# Engineering a nanobody against a Burkholderiales DNA-binding protein

The target is a DNA-binding protein from Burkholderiales.

Target sequence: MTEAALLDRLDKMASAMQLLAQALGTRLTREQLAQRLGIHRNTLRIRLQQDPRFPRPASDGRWLLSEIVEWEQSQHH

Starting nanobody, numbered sequentially: QVKLQESGGGLVQPGESLTLSCAVSVRLNEDWIMGWYRQAPGKQREMVASILDDGTAVYLDSVKGRFTVSRDNTKNTVKLQMNSLKPEDTAIYYCNALYFSDDAYEEYWGQGTQVTVSS

Predicted structure:
């Protein structure tokens, strides 16, 4: 393995780690979450009204993607 | 700061009616989801009724047809009419206000009012 090939592999690993860190911290607006779930954004008001297990947004009105993913996985049992 | 003041709780006989009221210190608009929760001793708090600004309401199954939630956005009040009360309805009833806009999510609770239906 040449030095250039090793440096290229290390750069790609760093880029992948950066994308993962961004995905772990990604926050969704009401519109983005509605689009992800395939529902109208006003349906989120009803979902919050009716379902105590549905993730709550932070005080800025946005959800952590990681919490949404965890909730989605619990629905497949 | 948002304040919720509950009134109307008390002791009643089975089959009687009671009206709970919640006075809200801010103007109620479309961003507010208002509701009533209750908690009996040793049990988890549960949603009893919830109402949107357009009058859309949902109810706990065991109270549906007996309880009616309403709101008056001009008087900034939310009411829970409780008819045909049963001993199982005995609990502390809490007014709940949830502010949900594109930029904010904030939740507020009243201190609760006791409702006791004698057995």
């Amino acid at each position: 393995m040449t030095e250039a090939a090793l440096l290229d592999r290390l750069d790609k690993m760093a880029s992948a780690m950066q994308l993962l860190a961004q995905a772990l911290g990604t926050r969704l607006t009401r519109e983005q979450l509605a689009q992800r779930l395939g529902i109208h954004r006003n349906t989120l008001r009803i979902r919050l009204q009716q379902d105590p297990r549905f993730p709550r947004p932070a005080s800025d009105g946005r959800w952590l993607l990681s919490e949404i993913v965890e909730w989605e996985q619990s629905q497949h049992h | 700061q948002v304040k919720l003041q509950e009134s109307g709780g008390g002791l009643v006989q089975p089959g009687e009616s009671l009206t709970l009221s919640c006075a809200v210190s801010v103007r109620l608009n479309e961003d507010w989801i208002m509701g009533w929760y209750r908690q009996a001793p040793g049990k988890q708090r549960e949603m009893v009724a919830s109402i949107l600004d357009d009058g859309t309401a949902v109810y706990l199954d065991s109270v549906k047809g007996r309880f009616t939630v309403s709101r008056d956005n001009t008087k900034n009040t939310v009411k829970l009419q409780m008819n045909s009360l049963k001993p199982e309805d005995t609990a502390i009833y809490y007014c709940n206000a949830l502010y949900f806009s594109d930029d904010a999510y904030e939740e507020y609770w009243g201190q609760g009012t006791q409702v006791t239906v004698s057995s």

All structures and changes in binding described here are computed predictions, not laboratory measurements.

## CDR3 and the target's arginines

Trial 1 is p.Ile33Val + p.Phe100Leu + p.Tyr105Phe. Binder Ile33 rests on target Arg45, Phe100 on target Arg30, Arg45, Leu48 and Trp63, and Tyr105 on target Arg56 and Pro57. After these substitutions, the binder is predicted to bind more tightly and becomes the template, the best design so far, on which trials build. Val33 adds target Gln49, Leu100 gives up Leu48 but gains a backbone hydrogen bond to Arg45, and Phe105 spreads onto target Leu48, Ala58 and Ser59. Binder Asp31 also gains a salt bridge to target Arg45. Broader packing may help, though no substitution can be credited alone.

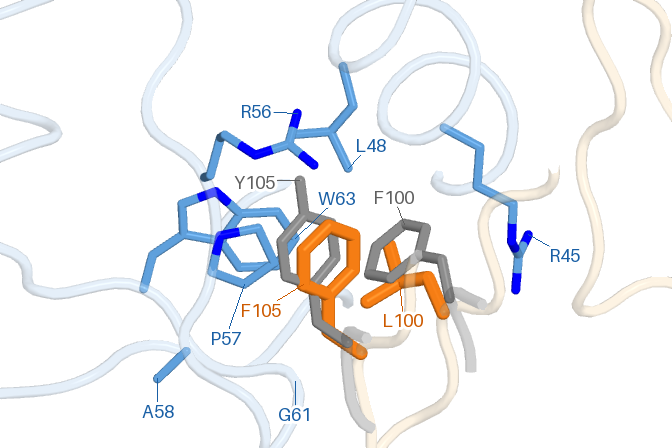
Binder p.Phe100Leu + p.Tyr105Phe, with old side chains gray, new ones orange, and target residues including Arg45, Leu48 and Trp63 blue. The close-ups each come from a single predicted structure, whose polar contacts are dashed; the text goes by what most predictions agree on, which may be fewer bonds.

Trial 2, p.Asp102Trp, replaces an aspartate that forms a salt bridge with target Arg30. With tryptophan in place, the binder is expected to bind far worse. No reliable binding arrangement emerges, plausibly because the bulky, neutral ring cannot pair with the arginine's charge.

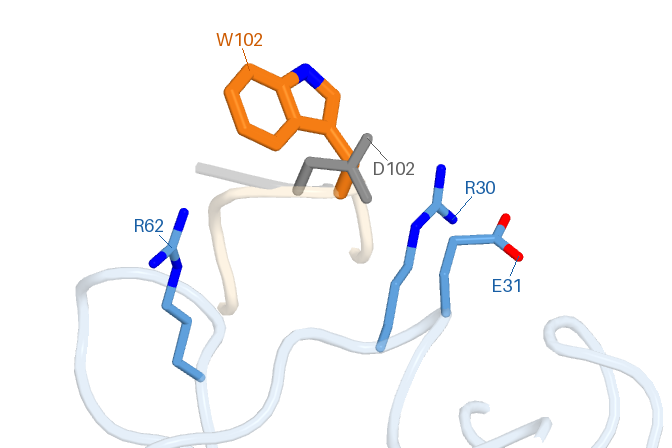
Binder p.Asp102Trp overlaid on the template's pose, near target Arg30, Glu31 and Arg62.

Trial 3, p.Ser101Asn, changes a serine that only grazes target Arg30 and Gly61. The prediction places it about level with the template, which is retained. Asparagine also brushes target Arg45, but its contacts are probably too light to matter.

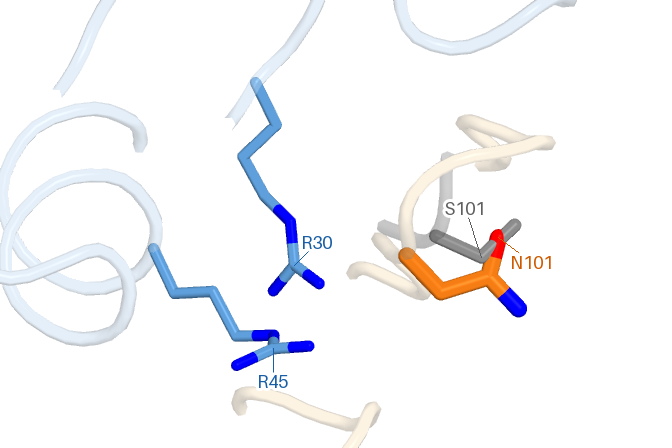
Binder p.Ser101Asn beside target Arg30 and Arg45.

Trial 4 is p.Asp103Ser + p.Phe105Gly + p.Glu107Gln. Binder Asp103 skims target Ser59 to Gly61, Phe105 covers target Leu48 and Arg56 to Ser59, and Glu107 forms a salt bridge with target Arg56. Owing to these substitutions, the modelled complex weakens greatly. The binder's placement becomes uncertain, with loss of the ring and loss of the charge pair both plausible causes.

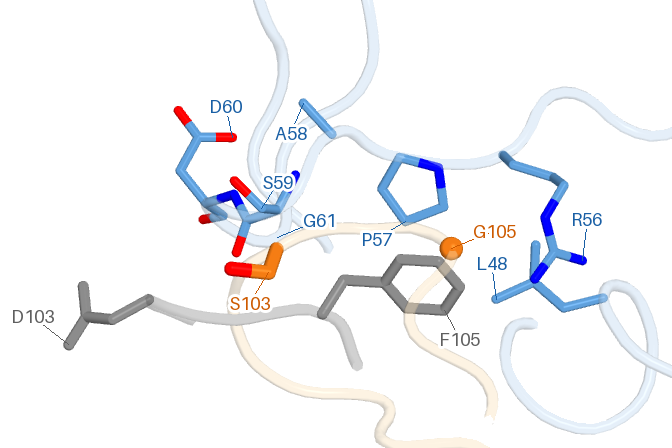
Binder p.Asp103Ser + p.Phe105Gly overlaid on the template's pose, near target Leu48 and Arg56 to Gly61.

## Along the target helix from Asn42 to Gln50

Trial 5, p.Leu98Asp, replaces a leucine lying against target Leu48 and Gln49. In this variant, predicted recognition of the target is poorer than in the template. The new contacts cannot be read reliably, but burying a charge beside target Leu48 is probably costly.

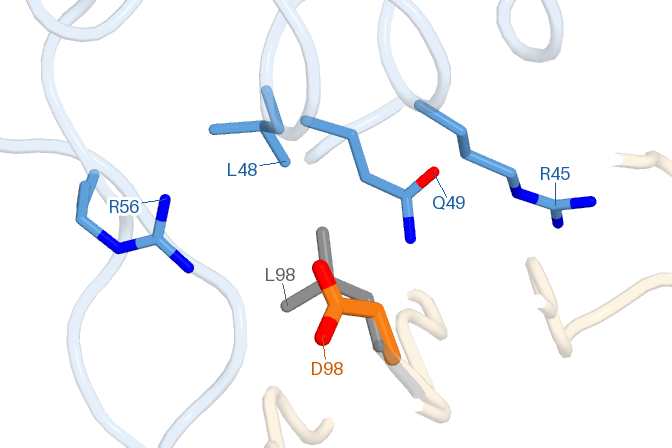
Binder p.Leu98Asp among target Arg45, Leu48, Gln49 and Arg56.

Trial 6 is p.Leu98Val + p.Asp103Asn + p.Phe105Leu. Binder Leu98 and Phe105 both meet target Leu48, while Asp103 lies lightly near target Asp60. After these substitutions, the binder is predicted to bind much more loosely. It has no dependable pose; shrinking two side chains may leave their shared patch poorly covered.

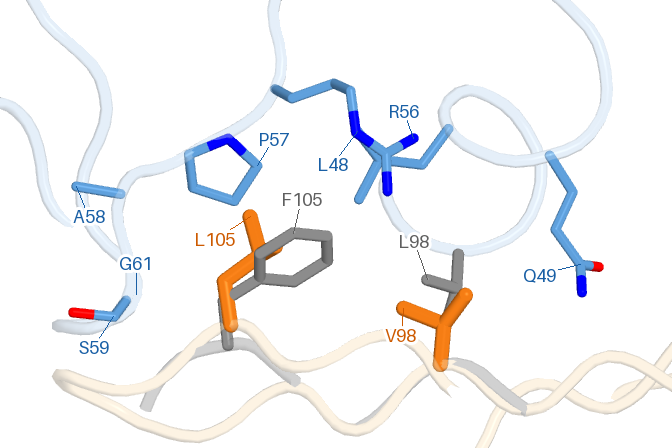
Binder p.Leu98Val + p.Phe105Leu overlaid on the template's pose, near target Leu48, Gln49, Arg56 and Pro57.

Trial 7 is p.Glu30Asp + p.Met34Leu + p.Leu100Glu. Binder Glu30 and Met34 just reach target Arg45 and Gln49 respectively, whereas Leu100 nestles against target Arg30, Arg45 and Trp63. With these substitutions in place, the binder is expected to bind worse. Glu100 forms salt bridges with both arginines but leaves Trp63, and binder Asp31 loses its bonds to Arg45 as Asp30 and Asp53 gain their own. The added charge pairs may not repay the lost nonpolar contact, although the three changes are not separated.

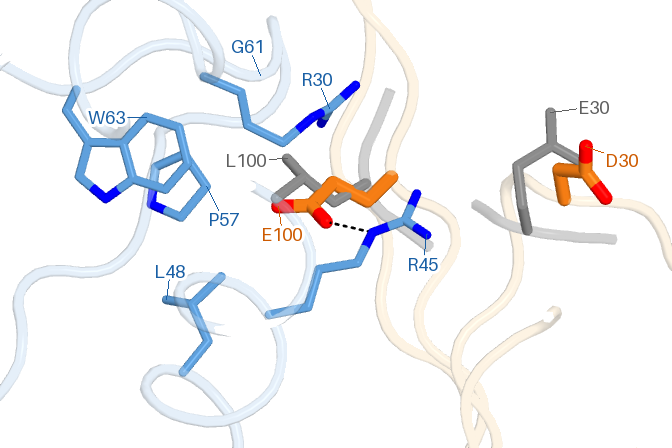
Binder p.Glu30Asp + p.Leu100Glu near target Arg30, Arg45 and Trp63.

Trial 8, p.Leu52Val, shortens a CDR2 side chain that sits on target Asn42 and Ile46. The prediction places it far above the template, and it is carried forward. Valine keeps both contacts, binder Asp53 gains a hydrogen bond to target Asn42, and binder Asp102 adds contacts with target Thr29 and the Arg30 backbone. A compact, branched, nonpolar side chain may let the whole binder seat more closely.

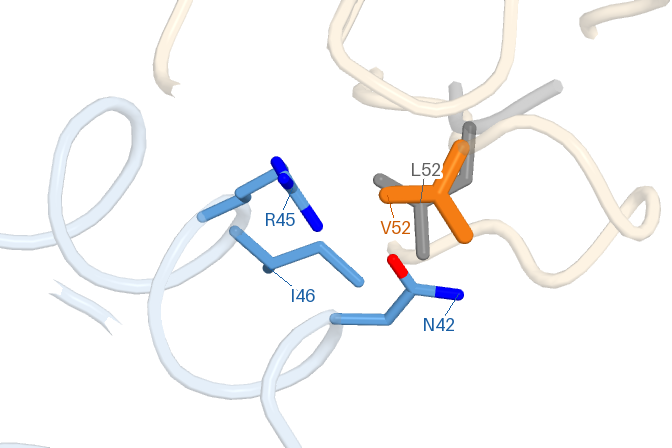
Binder p.Leu52Val beside target Asn42, Arg45 and Ile46.

Trial 9 is p.Asn96Leu + p.Leu98Asn + p.Asp103Arg. Binder Asn96 hydrogen-bonds to target Gln49, Leu98 presses on target Leu48 and Gln49, and Asp103 brushes target Ser59 to Arg62. In this variant, predicted recognition improves, making it the new template. Two positions exchange roles: Leu96 now supplies packing against Gln49 and Asn98 the hydrogen bond, while Arg103 stays peripheral. Binder Val33, Tyr37 and Ser50 also gain contacts with that glutamine, so its fuller enclosure may explain the joint result.

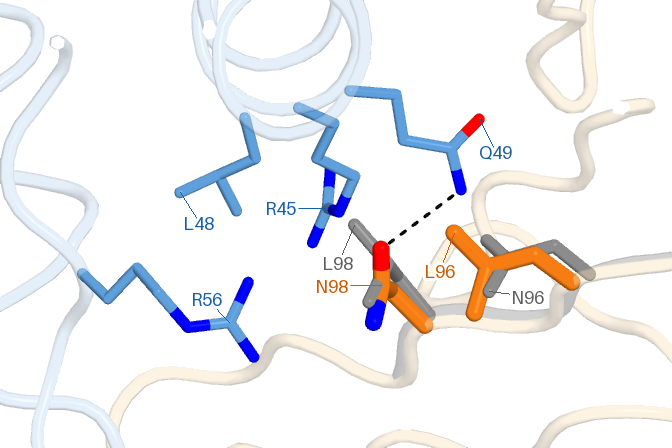
Binder p.Asn96Leu + p.Leu98Asn among target Arg45, Leu48, Gln49 and Arg56.

## Charged side chains on the binder's loops

Trial 10, p.Asp31Gly, replaces a residue that holds target Arg45 through a salt bridge and a backbone hydrogen bond. The modelled complex stays about as stable as before, and the template keeps Asp31. Glycine preserves the backbone bond, and binder Glu30 gains a salt bridge to target Arg41, perhaps offsetting the one lost.

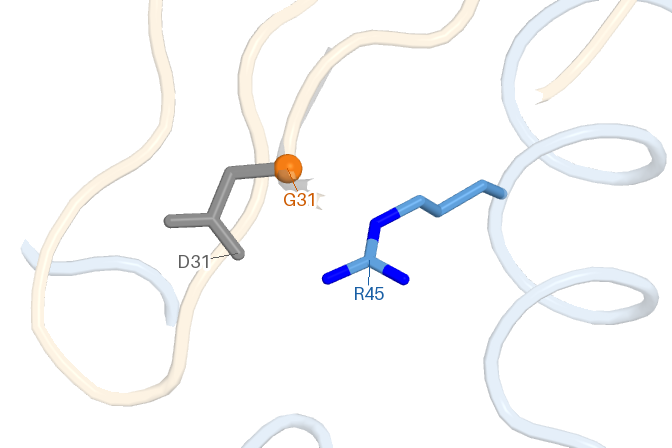
Binder p.Asp31Gly beside target Arg45.

Trial 11 is p.Asp54Met + p.Leu96Ala + p.Asp102Gly. Binder Asp54 hydrogen-bonds to target Asn42, and Leu96 leans on target Gln49. Binder Asp102 touches target Thr29, pairs with Arg30 and bonds to the backbone of Arg30 and Glu31. After these substitutions, predicted binding is far looser. No trustworthy pose remains. All three losses could contribute, though trial 2 also points to Asp102.

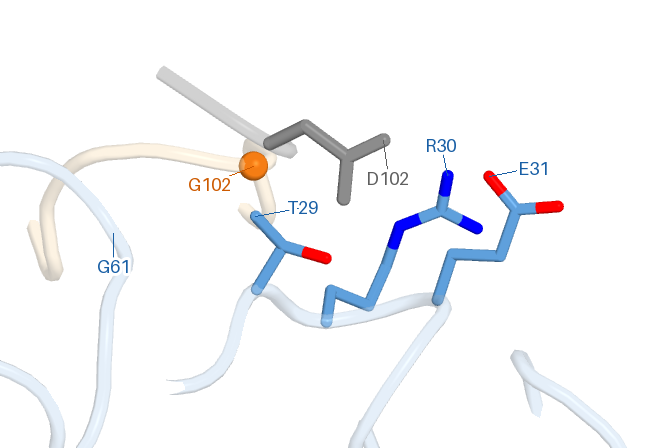
Binder p.Asp102Gly overlaid on the template's pose, near target Thr29, Arg30 and Glu31.

Trial 12, p.Arg103Asn, changes a residue in glancing contact with target Ser59 to Gly61. With asparagine in place, the binder is expected to bind about the same, and the template stands. Contact remains slight, now including target Arg62. This tolerance suggests that the gain in trial 9 owes more to binder positions 96 and 98.

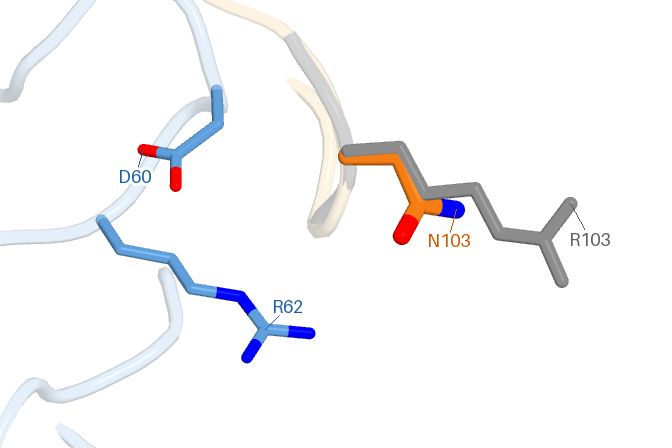
Binder p.Arg103Asn beside target Asp60 and Arg62.

## The packing sites of CDR2 and CDR3

Trial 13 is p.Val52Pro + p.Leu96Asn + p.Phe105Tyr. Binder Val52 contacts target Asn42 and Ile46, Leu96 meets target Gln49, and Phe105 covers target Leu48, Arg56 and Pro57. The prediction places this variant far below the template. Without a settled pose the cause is unclear: proline may distort CDR2, and the other substitutions add polar groups at packing sites.

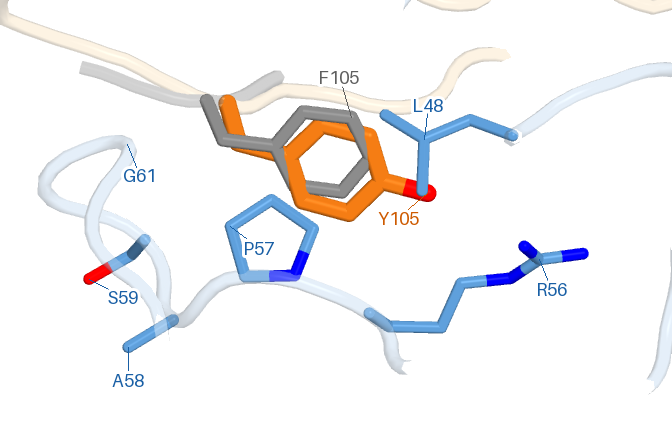
Binder p.Phe105Tyr near target Leu48, Arg56 and Pro57.

Trial 14, p.Leu100Thr, replaces the leucine lodged against target Arg30, Arg45 and Trp63. Owing to this substitution, the modelled complex weakens greatly. Threonine keeps the Arg30 contact and the backbone bond to Arg45, but no longer packs against Arg45 or Trp63, and binder Asp31 loses a backbone bond. As with glutamate, a polar side chain seems a poor match for a site lined by tryptophan and the arginines' hydrocarbon stems.

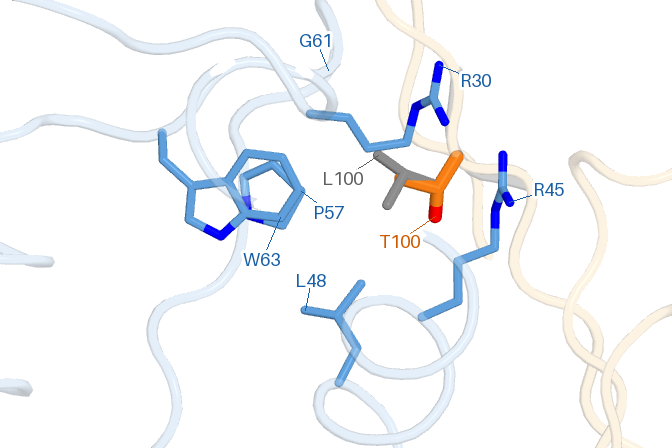
Binder p.Leu100Thr among target Arg30, Arg45, Leu48 and Trp63.

Trial 15 is p.Val52Gln + p.Val58Leu + p.Ser101Trp. Both binder valines touch target Ile46, with Val58 also reaching target Gln50, while Ser101 grazes target Arg30 and Gly61. In this variant, predicted recognition is far poorer than in the template. The binder cannot be placed with confidence. Every replacement is larger, so crowding is a reasonable guess.

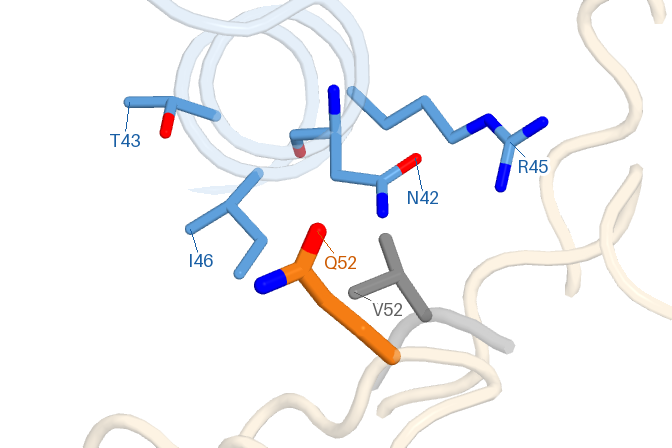
Binder p.Val52Gln beside target Asn42, Thr43, Arg45 and Ile46.

Trial 16 is p.Asn98Gln + p.Arg103Asn + p.Phe105Tyr. Binder Asn98 hydrogen-bonds to target Gln49, Arg103 skims the target loop around Asp60, and Phe105 lies on target Leu48, Arg56 and Pro57. After these substitutions, the binder is predicted to bind more loosely. Gln98 keeps the hydrogen bond, while Tyr105 bonds to target Arg56 but leaves Leu48. Since p.Arg103Asn alone changes little, the longer amide or the added hydroxyl is the likelier cause.

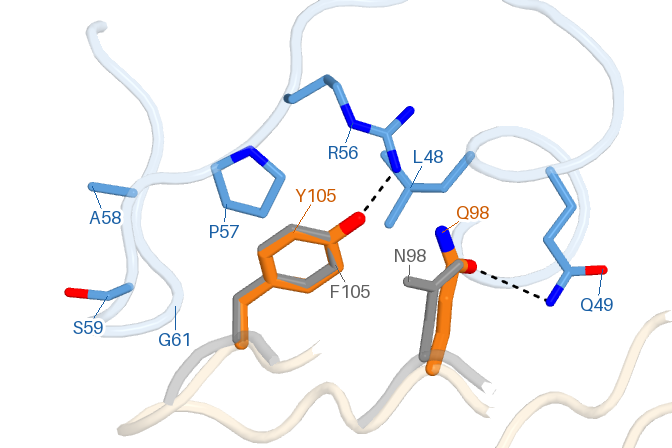
Binder p.Asn98Gln + p.Phe105Tyr near target Leu48, Gln49, Arg56 and Pro57.

Trial 17 is p.Val52Gln + p.Leu96Ser + p.Glu107Tyr. Binder Val52 rests on target Asn42 and Ile46, Leu96 adjoins target Gln49, and Glu107 pairs with target Arg56. With these substitutions in place, the binder is expected to bind far worse. Gln52 retains only Ile46, Ser96 makes no lasting contact, and Tyr107 hardly reaches Arg56. The binder's hydrogen bonds around target Gln49 also rearrange, so the decline probably reflects several losses together.

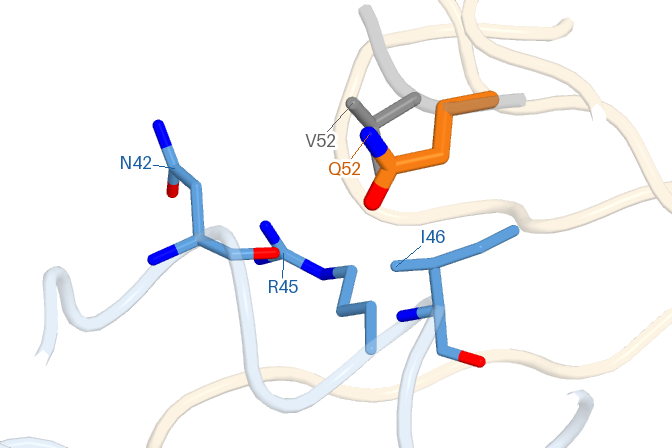
Binder p.Val52Gln beside target Asn42, Arg45 and Ile46.

## The whole interface

The best design is the template from trial 9, predicted to bind far better than the starting nanobody. It carries p.Ile33Val + p.Leu52Val + p.Asn96Leu + p.Leu98Asn + p.Phe100Leu + p.Asp103Arg + p.Tyr105Phe.

Final sequence: QVKLQESGGGLVQPGESLTLSCAVSVRLNEDWVMGWYRQAPGKQREMVASIVDDGTAVYLDSVKGRFTVSRDNTKNTVKLQMNSLKPEDTAIYYCLANYLSDRAFEEYWGQGTQVTVSS

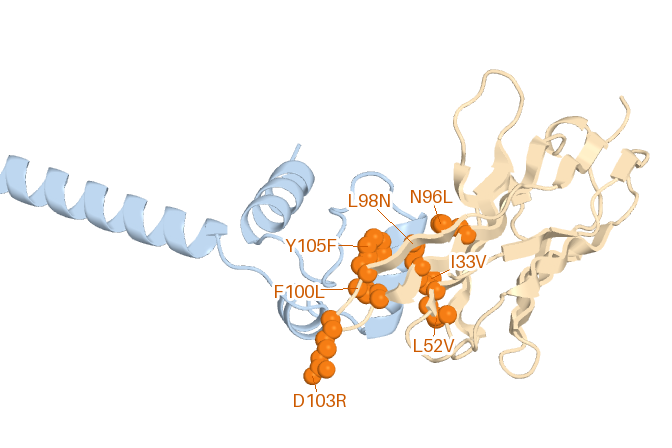
The final complex, with the target pale blue, the binder pale orange, and side chains that differ from the start as orange spheres.

The predictions favor a binder with well-sized nonpolar side chains flanked by charge pairs. Single substitutions support a compact valine at binder position 52 against target Asn42 and Ile46, leucine at 100 against target Arg30, Arg45 and Trp63, and aspartate at 102 paired with target Arg30. Combined substitutions suggest, less directly, binder Leu96 and Asn98 around target Gln49, Phe105 over target Leu48, Arg56 and Pro57, and Glu107 opposite target Arg56. Binder positions 31, 101 and 103 tolerate the single changes tried.

The predictions disfavor a negative charge at binder position 98, polar residues at 100 and loss of the aspartate at 102. In combinations, they also disfavor glutamine or proline at 52 and smaller or more polar replacements at 96 and 105. Even on this arginine-rich surface, added salt bridges appear to be no substitute for close packing.